# Interface edits in a minibinder against a Rhodobacterales DUF6869 protein

The target was a DUF6869 domain-containing protein from Rhodobacterales, and the sequence used may represent a single domain of it. The site was a largely helical surface with adjoining loops, where acidic side chains lay among leucines and small residues.

Target sequence: MIPRATVAAALDLPADTDALPEGDLPVDRLARRMLDAMARPDTDETNLWTLDLFHHLCRSAPDLALDTVLAMLDAAPDSAAEIGAGPLTDLMTASGAEVIDRIEGDDRPALTDALREVDATTFEHPFLRARIEAAQG

Starting minibinder, 64 residues: VKLTRHERNFARFFLRRAAVIKKYRPLAEAGDPEARRKYDHARLKVKEGAASWGINLDRLDLMN

A model of the two together, with the target as the first chain:
């Protein structure tokens, strides 16, 4: 569950806004909406708020961002390369040190496939870079 | 121009925002305030993403 206040902050809305539904946002719903947004080749704006929210989570709540990536991989394992190239790369670039322990402890083949799309050479911290490379197999 | 894998991944992940920029630029320039808001917002998100990923946007054609 992504706190309602976190969603409001990510979308530049007041914490007590009435522009959002009541309650917290399920991670599975965000993951599904992100997959929809990523699959469409045109200017479908319906789901762009999901990408804005995910971008915010990568910096403000990296564990929730990882939960979302894992939910995307569970729902669409055949899209692991696209999930790795986009959202997982964004997460690792912004907050890789905060999530690398969980990534190393996860044995999903789809996560390994996604990790192979992350360009480890862009990470200046040598220990983080080495851990990413090891997780890529 | 040959892009690195990191640059290609950035371009793919931000493709929808680039499409919004292209769609709304002529309407925003004609004075439509809703199109201006959507155009400006998409450009901001691409610039923020580029700063985060360490991307030089001059090497990519996302803002045109």
């Amino acid at each position: 569950m992504i706190p309602r206040a976190t969603v409001a902050a990510a979308l530049d809305l007041p914490a007590d806004t009435d522009a959002l539904p009541e309650g917290d946002l399920p991670v599975d719903r965000l993951a599904r909406r992100m997959l929809d947004a990523m699959a469409r080749p045109d200017t479908d704006e319906t789901n762009l708020w999901t990408l804005d929210l995910f971008h915010h989570l990568c910096r403000s709540a990296p564990d929730l961002a990882l939960d979302t990536v894992l939910a995307m991989l569970d729902a669409a394992p055949d899209s692991a390369a696209e999930i790795g190239a986009g959202p997982l790369t964004d997460l690792m670039t912004a907050s890789g040190a905060e999530v690398i322990d969980r990534i190393e402890g996860d044995d999903r083949p789809a996560l390994t496939d996604a990790l192979r799309e992350v360009d480890a050479t862009t990470f200046e911290h040598p220990f983080l870079r080495a851990r990413i490379e090891a997780a890529q197999g | 121009v040959k892009l690195t894998r990191h640059e290609r991944n950035f371009a793919r992940f931000f493709l929808r925002r680039a499409a919004v920029i292209k769609k709304y630029r002529p309407l925003a320039e004609a004075g439509d305030p809703e199109a201006r808001r959507k155009y400006d917002h998409a450009r901001l998100k691409v610039k923020e993403g580029a700063a985060s990923w360490g991307i030089n946007l001059d090497r990519l054609d996302l803002m045109n």

All structures were computed, and every statement about binding is a prediction drawn from a modelled interface, not a measurement.

The starting design served as the first baseline, the best design so far against which a mutant was compared. Its first helix met the target with side chains from Arg5 to Tyr24, and its second contributed Lys38, His41, Lys45, Ser52 and Trp53. All edits were made in the binder.

(1) Arg16→Tyr/Tyr24→Asn made the modelled interface deteriorate sharply. In the baseline, Arg16 hydrogen-bonded to the target backbone at Ala37, Met38 and Arg40, while Tyr24 lay against target Glu45 and hydrogen-bonded to it. The mutant could not be placed reliably, so its contacts were unknown. Tyrosine lacks arginine's several hydrogen-bond donors and asparagine has less reach than tyrosine, so either edit could have contributed.

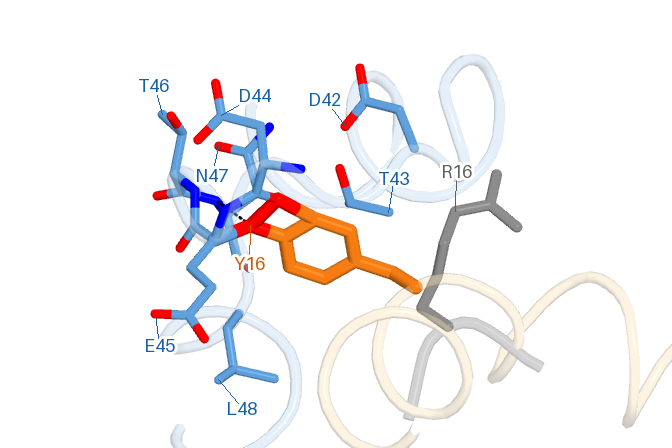
Arg16→Tyr near target Asp42, Glu45 and Leu48, with the old side chain in gray, the new one in orange and target residues in blue. Only one of the repeated predictions is pictured each time, with dashes for its possible hydrogen bonds; the text goes by what most predictions agree on, which may be fewer bonds.

(2) With Arg5→Asn/Lys45→Leu, the modelled interface deteriorated severely. Arg5 had formed a salt bridge with target Asp119 and a hydrogen bond to the backbone of target Arg116, and Lys45 had rested against target Asp52. No dependable pose emerged. Removing positive charges that faced acidic residues was a plausible cause, although the two edits were not separated.

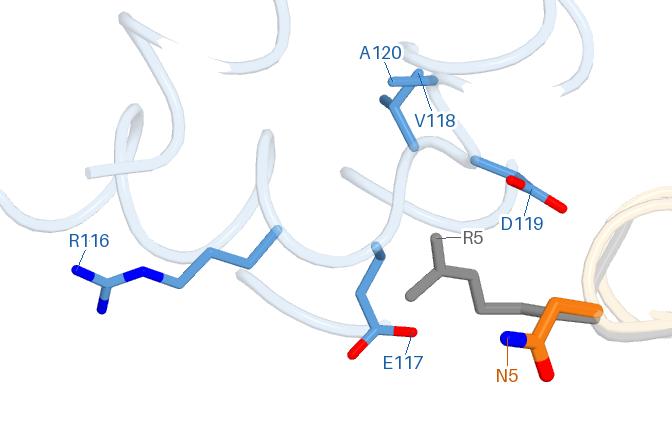
Arg5→Asn, superimposed on the baseline pose, near target Arg116, Glu117 and Asp119.

(3) Asn9→Lys/Phe13→Tyr produced a large deterioration of the modelled interface. Asn9 had touched target Ala85 and hydrogen-bonded to the backbone of target Glu117. One helical turn along, Phe13 had covered target Gly86, Pro87 and Asp90. Glycine lets a ring approach a helix closely, which may have left little room for an added hydroxyl. The mutant's placement was uncertain, however, and the lysine could equally have been responsible.

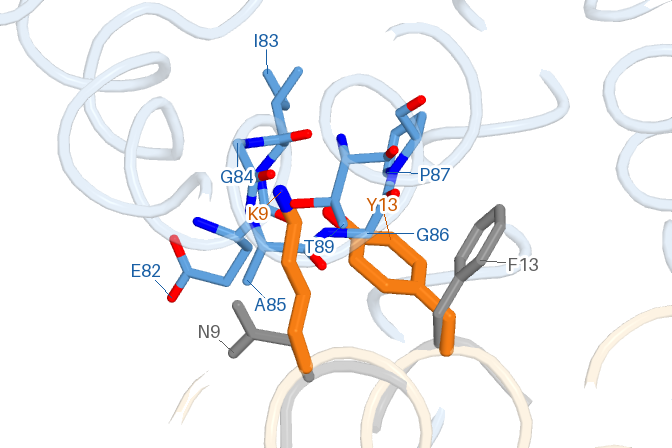
Asn9→Lys/Phe13→Tyr, superimposed on the baseline pose, near target Ala85, Gly86, Pro87 and Thr89.

(4) In the Lys45→Arg/Trp53→Tyr mutant, the modelled interface deteriorated greatly. Trp53 had lain across target Thr89, Asp90 and Thr93 and donated a hydrogen bond to Asp90. Although the edits preserved the charge at position 45 and an aromatic ring at 53, no convincing complex was obtained. Side-chain shape therefore seemed to matter at one or both positions.

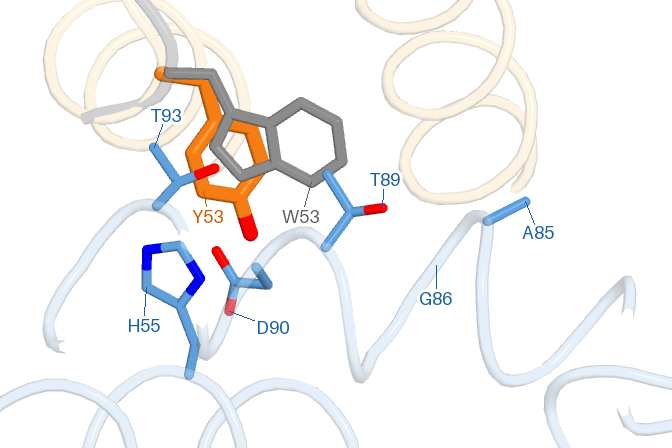
Trp53→Tyr, superimposed on the baseline pose, near target Thr89, Asp90 and Thr93.

(5) Arg16→Trp alone caused the modelled interface to deteriorate sharply. The arginine had combined its backbone hydrogen bonds with packing against target Ala37, Arg40 and Leu48, whereas the mutant had no trustworthy pose. A bulky, rigid ring probably fitted poorly beside this stretch of the target, a reading also consistent with the tyrosine in mutant 1.

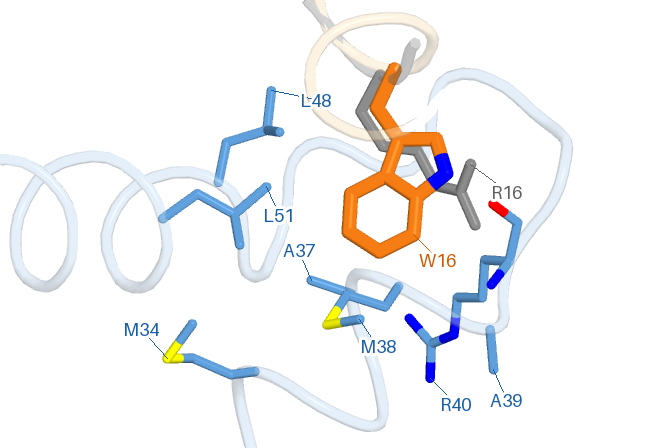
Arg16→Trp, superimposed on the baseline pose, near target Ala37, Met38, Arg40 and Leu48.

(6) After Asn9→Asp/Tyr24→Arg, the modelled interface deteriorated severely. The model gave no reliable arrangement from which to read new contacts. Aspartate lacks the amide donor that Asn9 could offer the backbone of target Glu117, and it brings negative charge to an acidic surface. That may have been the cost, but an effect of the arginine opposite target Glu45 could not be excluded.

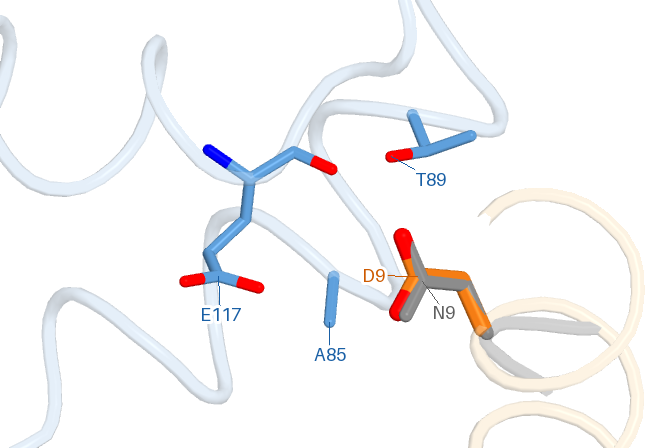
Asn9→Asp, superimposed on the baseline pose, near target Ala85, Thr89 and Glu117.

(7) Tyr24→Lys left the modelled interface essentially unchanged. A salt bridge to target Glu45 replaced the tyrosine's hydrogen bond and packing there. Elsewhere, binder His6 gained a backbone hydrogen bond with target Asp119, and binder Ser52 lost its bond to target Arg59. The two ways of engaging Glu45 appeared roughly equivalent, and the starting design remained the baseline.

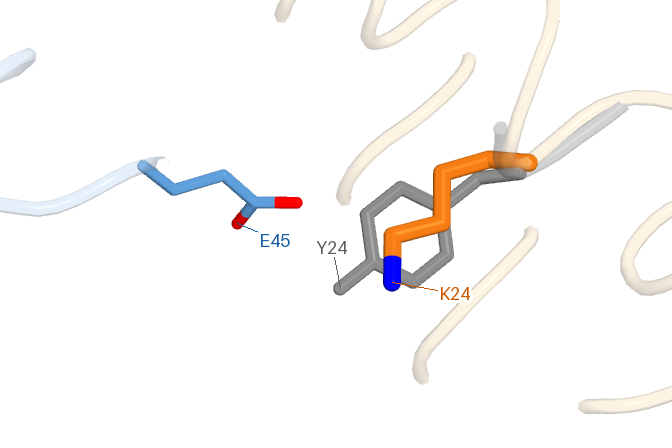
Tyr24→Lys beside target Glu45.

(8) Asn9→Tyr/Lys45→Ile led to a steep deterioration of the modelled interface. Asn9 had contacted target Ala85 and Glu117, and Lys45 had contacted target Asp52, but the mutant could not be positioned with confidence. A branched, nonpolar isoleucine may have been a poor neighbour for the aspartate, though this pair of edits did not isolate its effect.

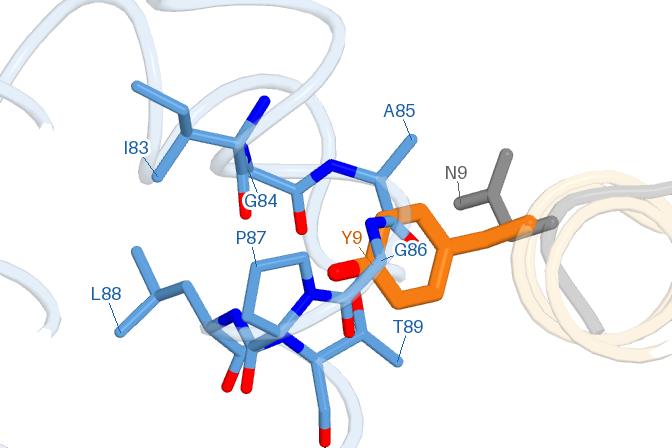
Asn9→Tyr, superimposed on the baseline pose, near target Ala85, Gly86 and Thr89.

(9) With Ser52→Val, the modelled interface improved greatly. The serine, on the second helix, had hydrogen-bonded to target Arg59, whereas the valine nestled against target His55 and Ala94. Nonpolar packing next to binder Trp53 was apparently worth more than a polar bond for which water could compete. This mutant became the baseline.

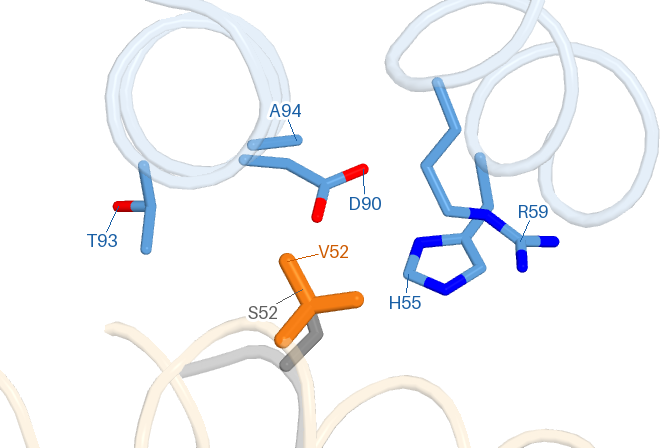
Ser52→Val among target His55, Arg59, Thr93 and Ala94.

(10) Tyr24→His/Glu48→Asp made the modelled interface deteriorate severely. Tyr24 had hydrogen-bonded to target Glu45, while binder Glu48 had only grazed target His55 and Arg59. No reliable pose was found. Histidine may have been too short to reach Glu45, and aspartate favours helices less than glutamate does, but neither explanation was tested alone.

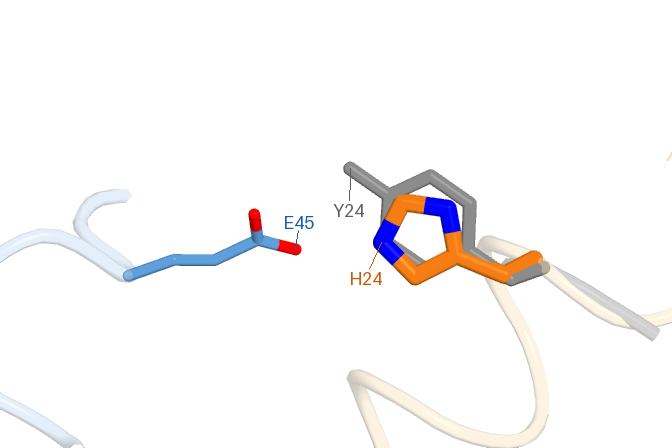
Tyr24→His, superimposed on the baseline pose, beside target Glu45.

(11) In the Arg16→Pro/Arg17→Tyr mutant, the modelled interface improved. In the Val52 baseline, Arg16 had hydrogen-bonded to the backbone of target Ala37 and Met38. Pro16 gave up those bonds and sat against target Pro41 and Leu51. Arg17 had contacted target Leu51 and formed a salt bridge with target Asp52, whereas Tyr17 lay against target Leu48 and Leu51 and hydrogen-bonded to both the backbone and side chain of Asp52. Binder Leu15 also gained contact with Pro41, while Val52 lost contact with target His55. Covering this nonpolar patch while still engaging Asp52 may have outweighed the lost bonds and proline's usual cost in a helix. Neither edit could be credited alone, and both were carried into the new baseline.

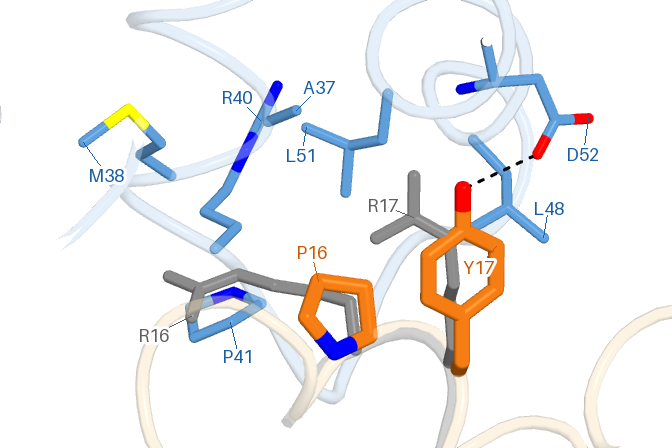
Arg16→Pro/Arg17→Tyr among target Met38, Pro41, Leu48, Leu51 and Asp52.

(12) Leu15→Phe/Tyr17→His brought a large deterioration of the modelled interface. The binder adopted a different pose, in which Phe15 made no consistent contact with the target, whereas Leu15 had touched target Pro41. His17 left the tyrosine's site to lie against target Thr89 and hydrogen-bond to the backbone of target Ala85. The shift suggested that one or both original residues had helped to hold the first helix in register.

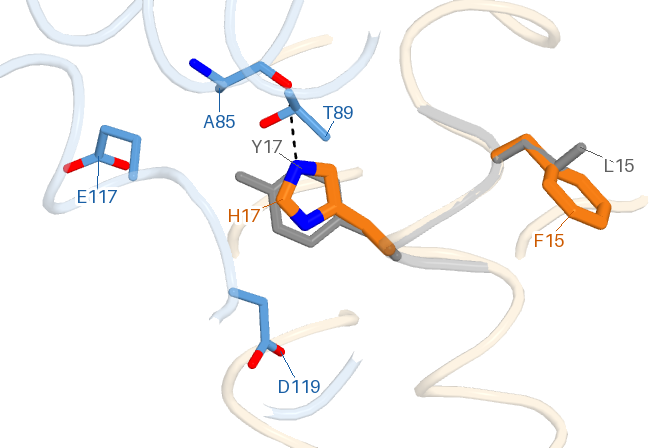
Leu15→Phe/Tyr17→His, with the baseline binder superimposed on the mutant pose, near target Ala85, Thr89, Glu117 and Asp119.

(13) After Tyr17→Ala, the modelled interface deteriorated sharply. Alanine scarcely reached target Leu48 and Leu51 and made no hydrogen bonds to target Asp52. Binder Pro16 also lost its packing with Leu51, as did Arg5 with target Asp119. New contacts from binder Phe14 to Leu51, Lys45 to Asp52 and Val52 to target His55 did not compensate. This single edit showed the importance of Tyr17 in this baseline, probably because it supplied both packing and hydrogen bonds.

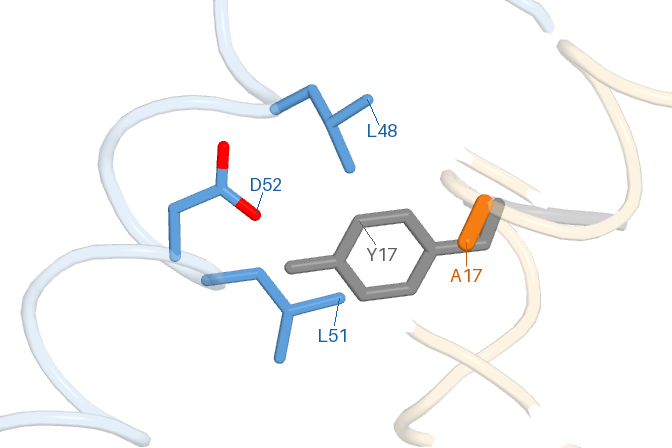
Tyr17→Ala beside target Leu48, Leu51 and Asp52.

(14) Trp53→Gln caused the modelled interface to deteriorate. Glutamine kept a hydrogen bond to target Asp90 and touched target Thr93, but lost the ring's packing against Thr89 and Asp90. Binder Arg12 gained a salt bridge with target Glu82, while Arg5 no longer lay against target Asp119. Since the hydrogen bond survived, the broad indole surface seemed to be the missing contribution, in keeping with the smaller ring in mutant 4.

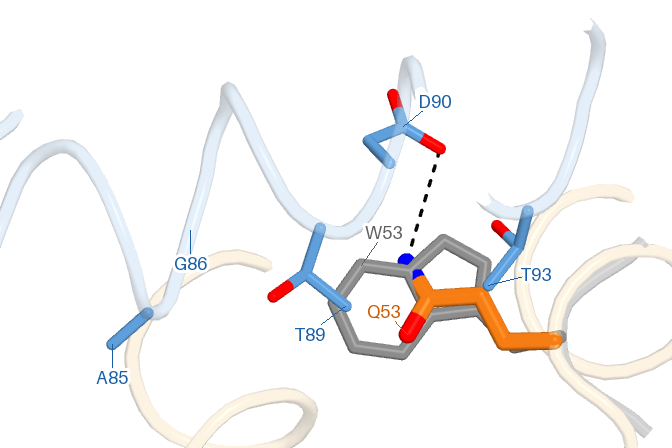
Trp53→Gln beside target Thr89, Asp90 and Thr93.

(15) With Lys38→Arg, the modelled interface held steady. Both side chains formed a salt bridge from the second helix to target Glu45, suggesting that either positive group could serve. The baseline kept its lysine.

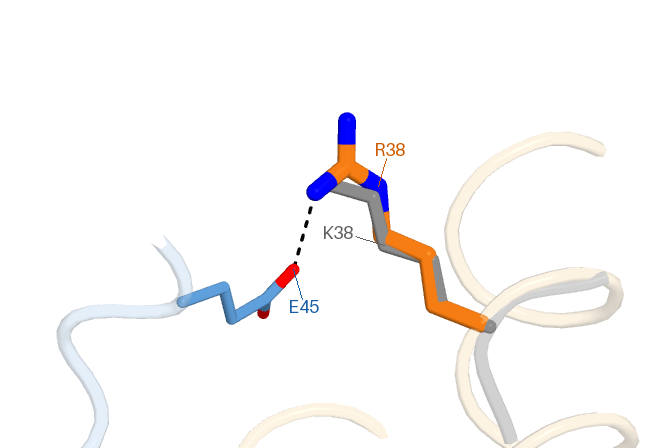
Lys38→Arg beside target Glu45.

(16) Asn9→Tyr made little difference to the modelled interface. Tyrosine retained the contact with target Ala85 and replaced the bond to the backbone of target Glu117 with packing and a hydrogen bond to its side chain. Binder Leu15 gained contact with target Asp42, while Arg5 and His6 lost packing against target Asp119. The edit was not kept. Its tolerance here pointed to Lys45→Ile as the likelier problem in mutant 8, although the baselines differed.

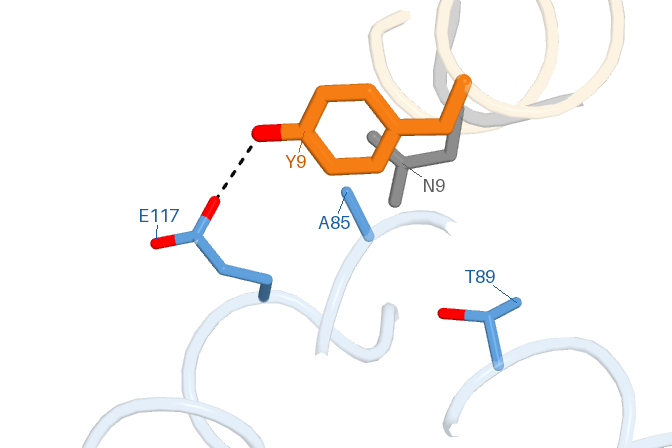
Asn9→Tyr among target Ala85, Thr89 and Glu117.

The best design overall was mutant 11, which carried Arg16→Pro/Arg17→Tyr/Ser52→Val relative to the start. Its modelled interface was greatly improved over that of the starting design and was predicted with confidence.

Final sequence: VKLTRHERNFARFFLPYAAVIKKYRPLAEAGDPEARRKYDHARLKVKEGAAVWGINLDRLDLMN

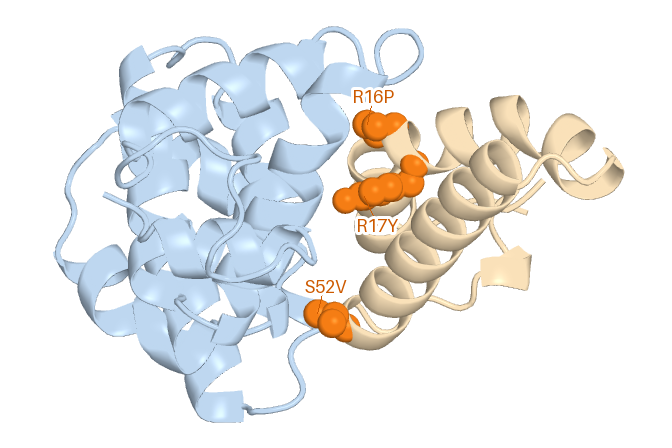
The whole final complex, with the target in pale blue, the binder in pale orange and the side chains changed by Arg16→Pro/Arg17→Tyr/Ser52→Val as orange spheres.

The predictions favoured a binder that covered the target's nonpolar patches while giving nearby acidic residues polar partners. Single edits gave the clearest support to a tyrosine at 17 spanning target Leu48, Leu51 and Asp52, a small nonpolar valine at 52 against target Ala94, and a tryptophan at 53 over target Thr89 and Asp90. A compact proline at 16 was favoured in combination with Tyr17. Phe13 lay over target Leu51, Gly86 and Pro87, though it was never edited alone.

Around this centre, the preferred model placed positive or hydrogen-bonding side chains opposite target acids: Arg5 and His6 at Asp119, Asn9 at Glu117, His41 at Asp52, and Lys23, Tyr24 and Lys38 at Glu45. Positions 9, 24 and 38 each tolerated a substitute that kept the same partner. Edits to Lys45 warranted caution, since all fared badly, though always alongside another edit. The predictions most directly argued against a bulky aromatic residue at 16, a return to serine at 52, and removal of the rings at 17 and 53.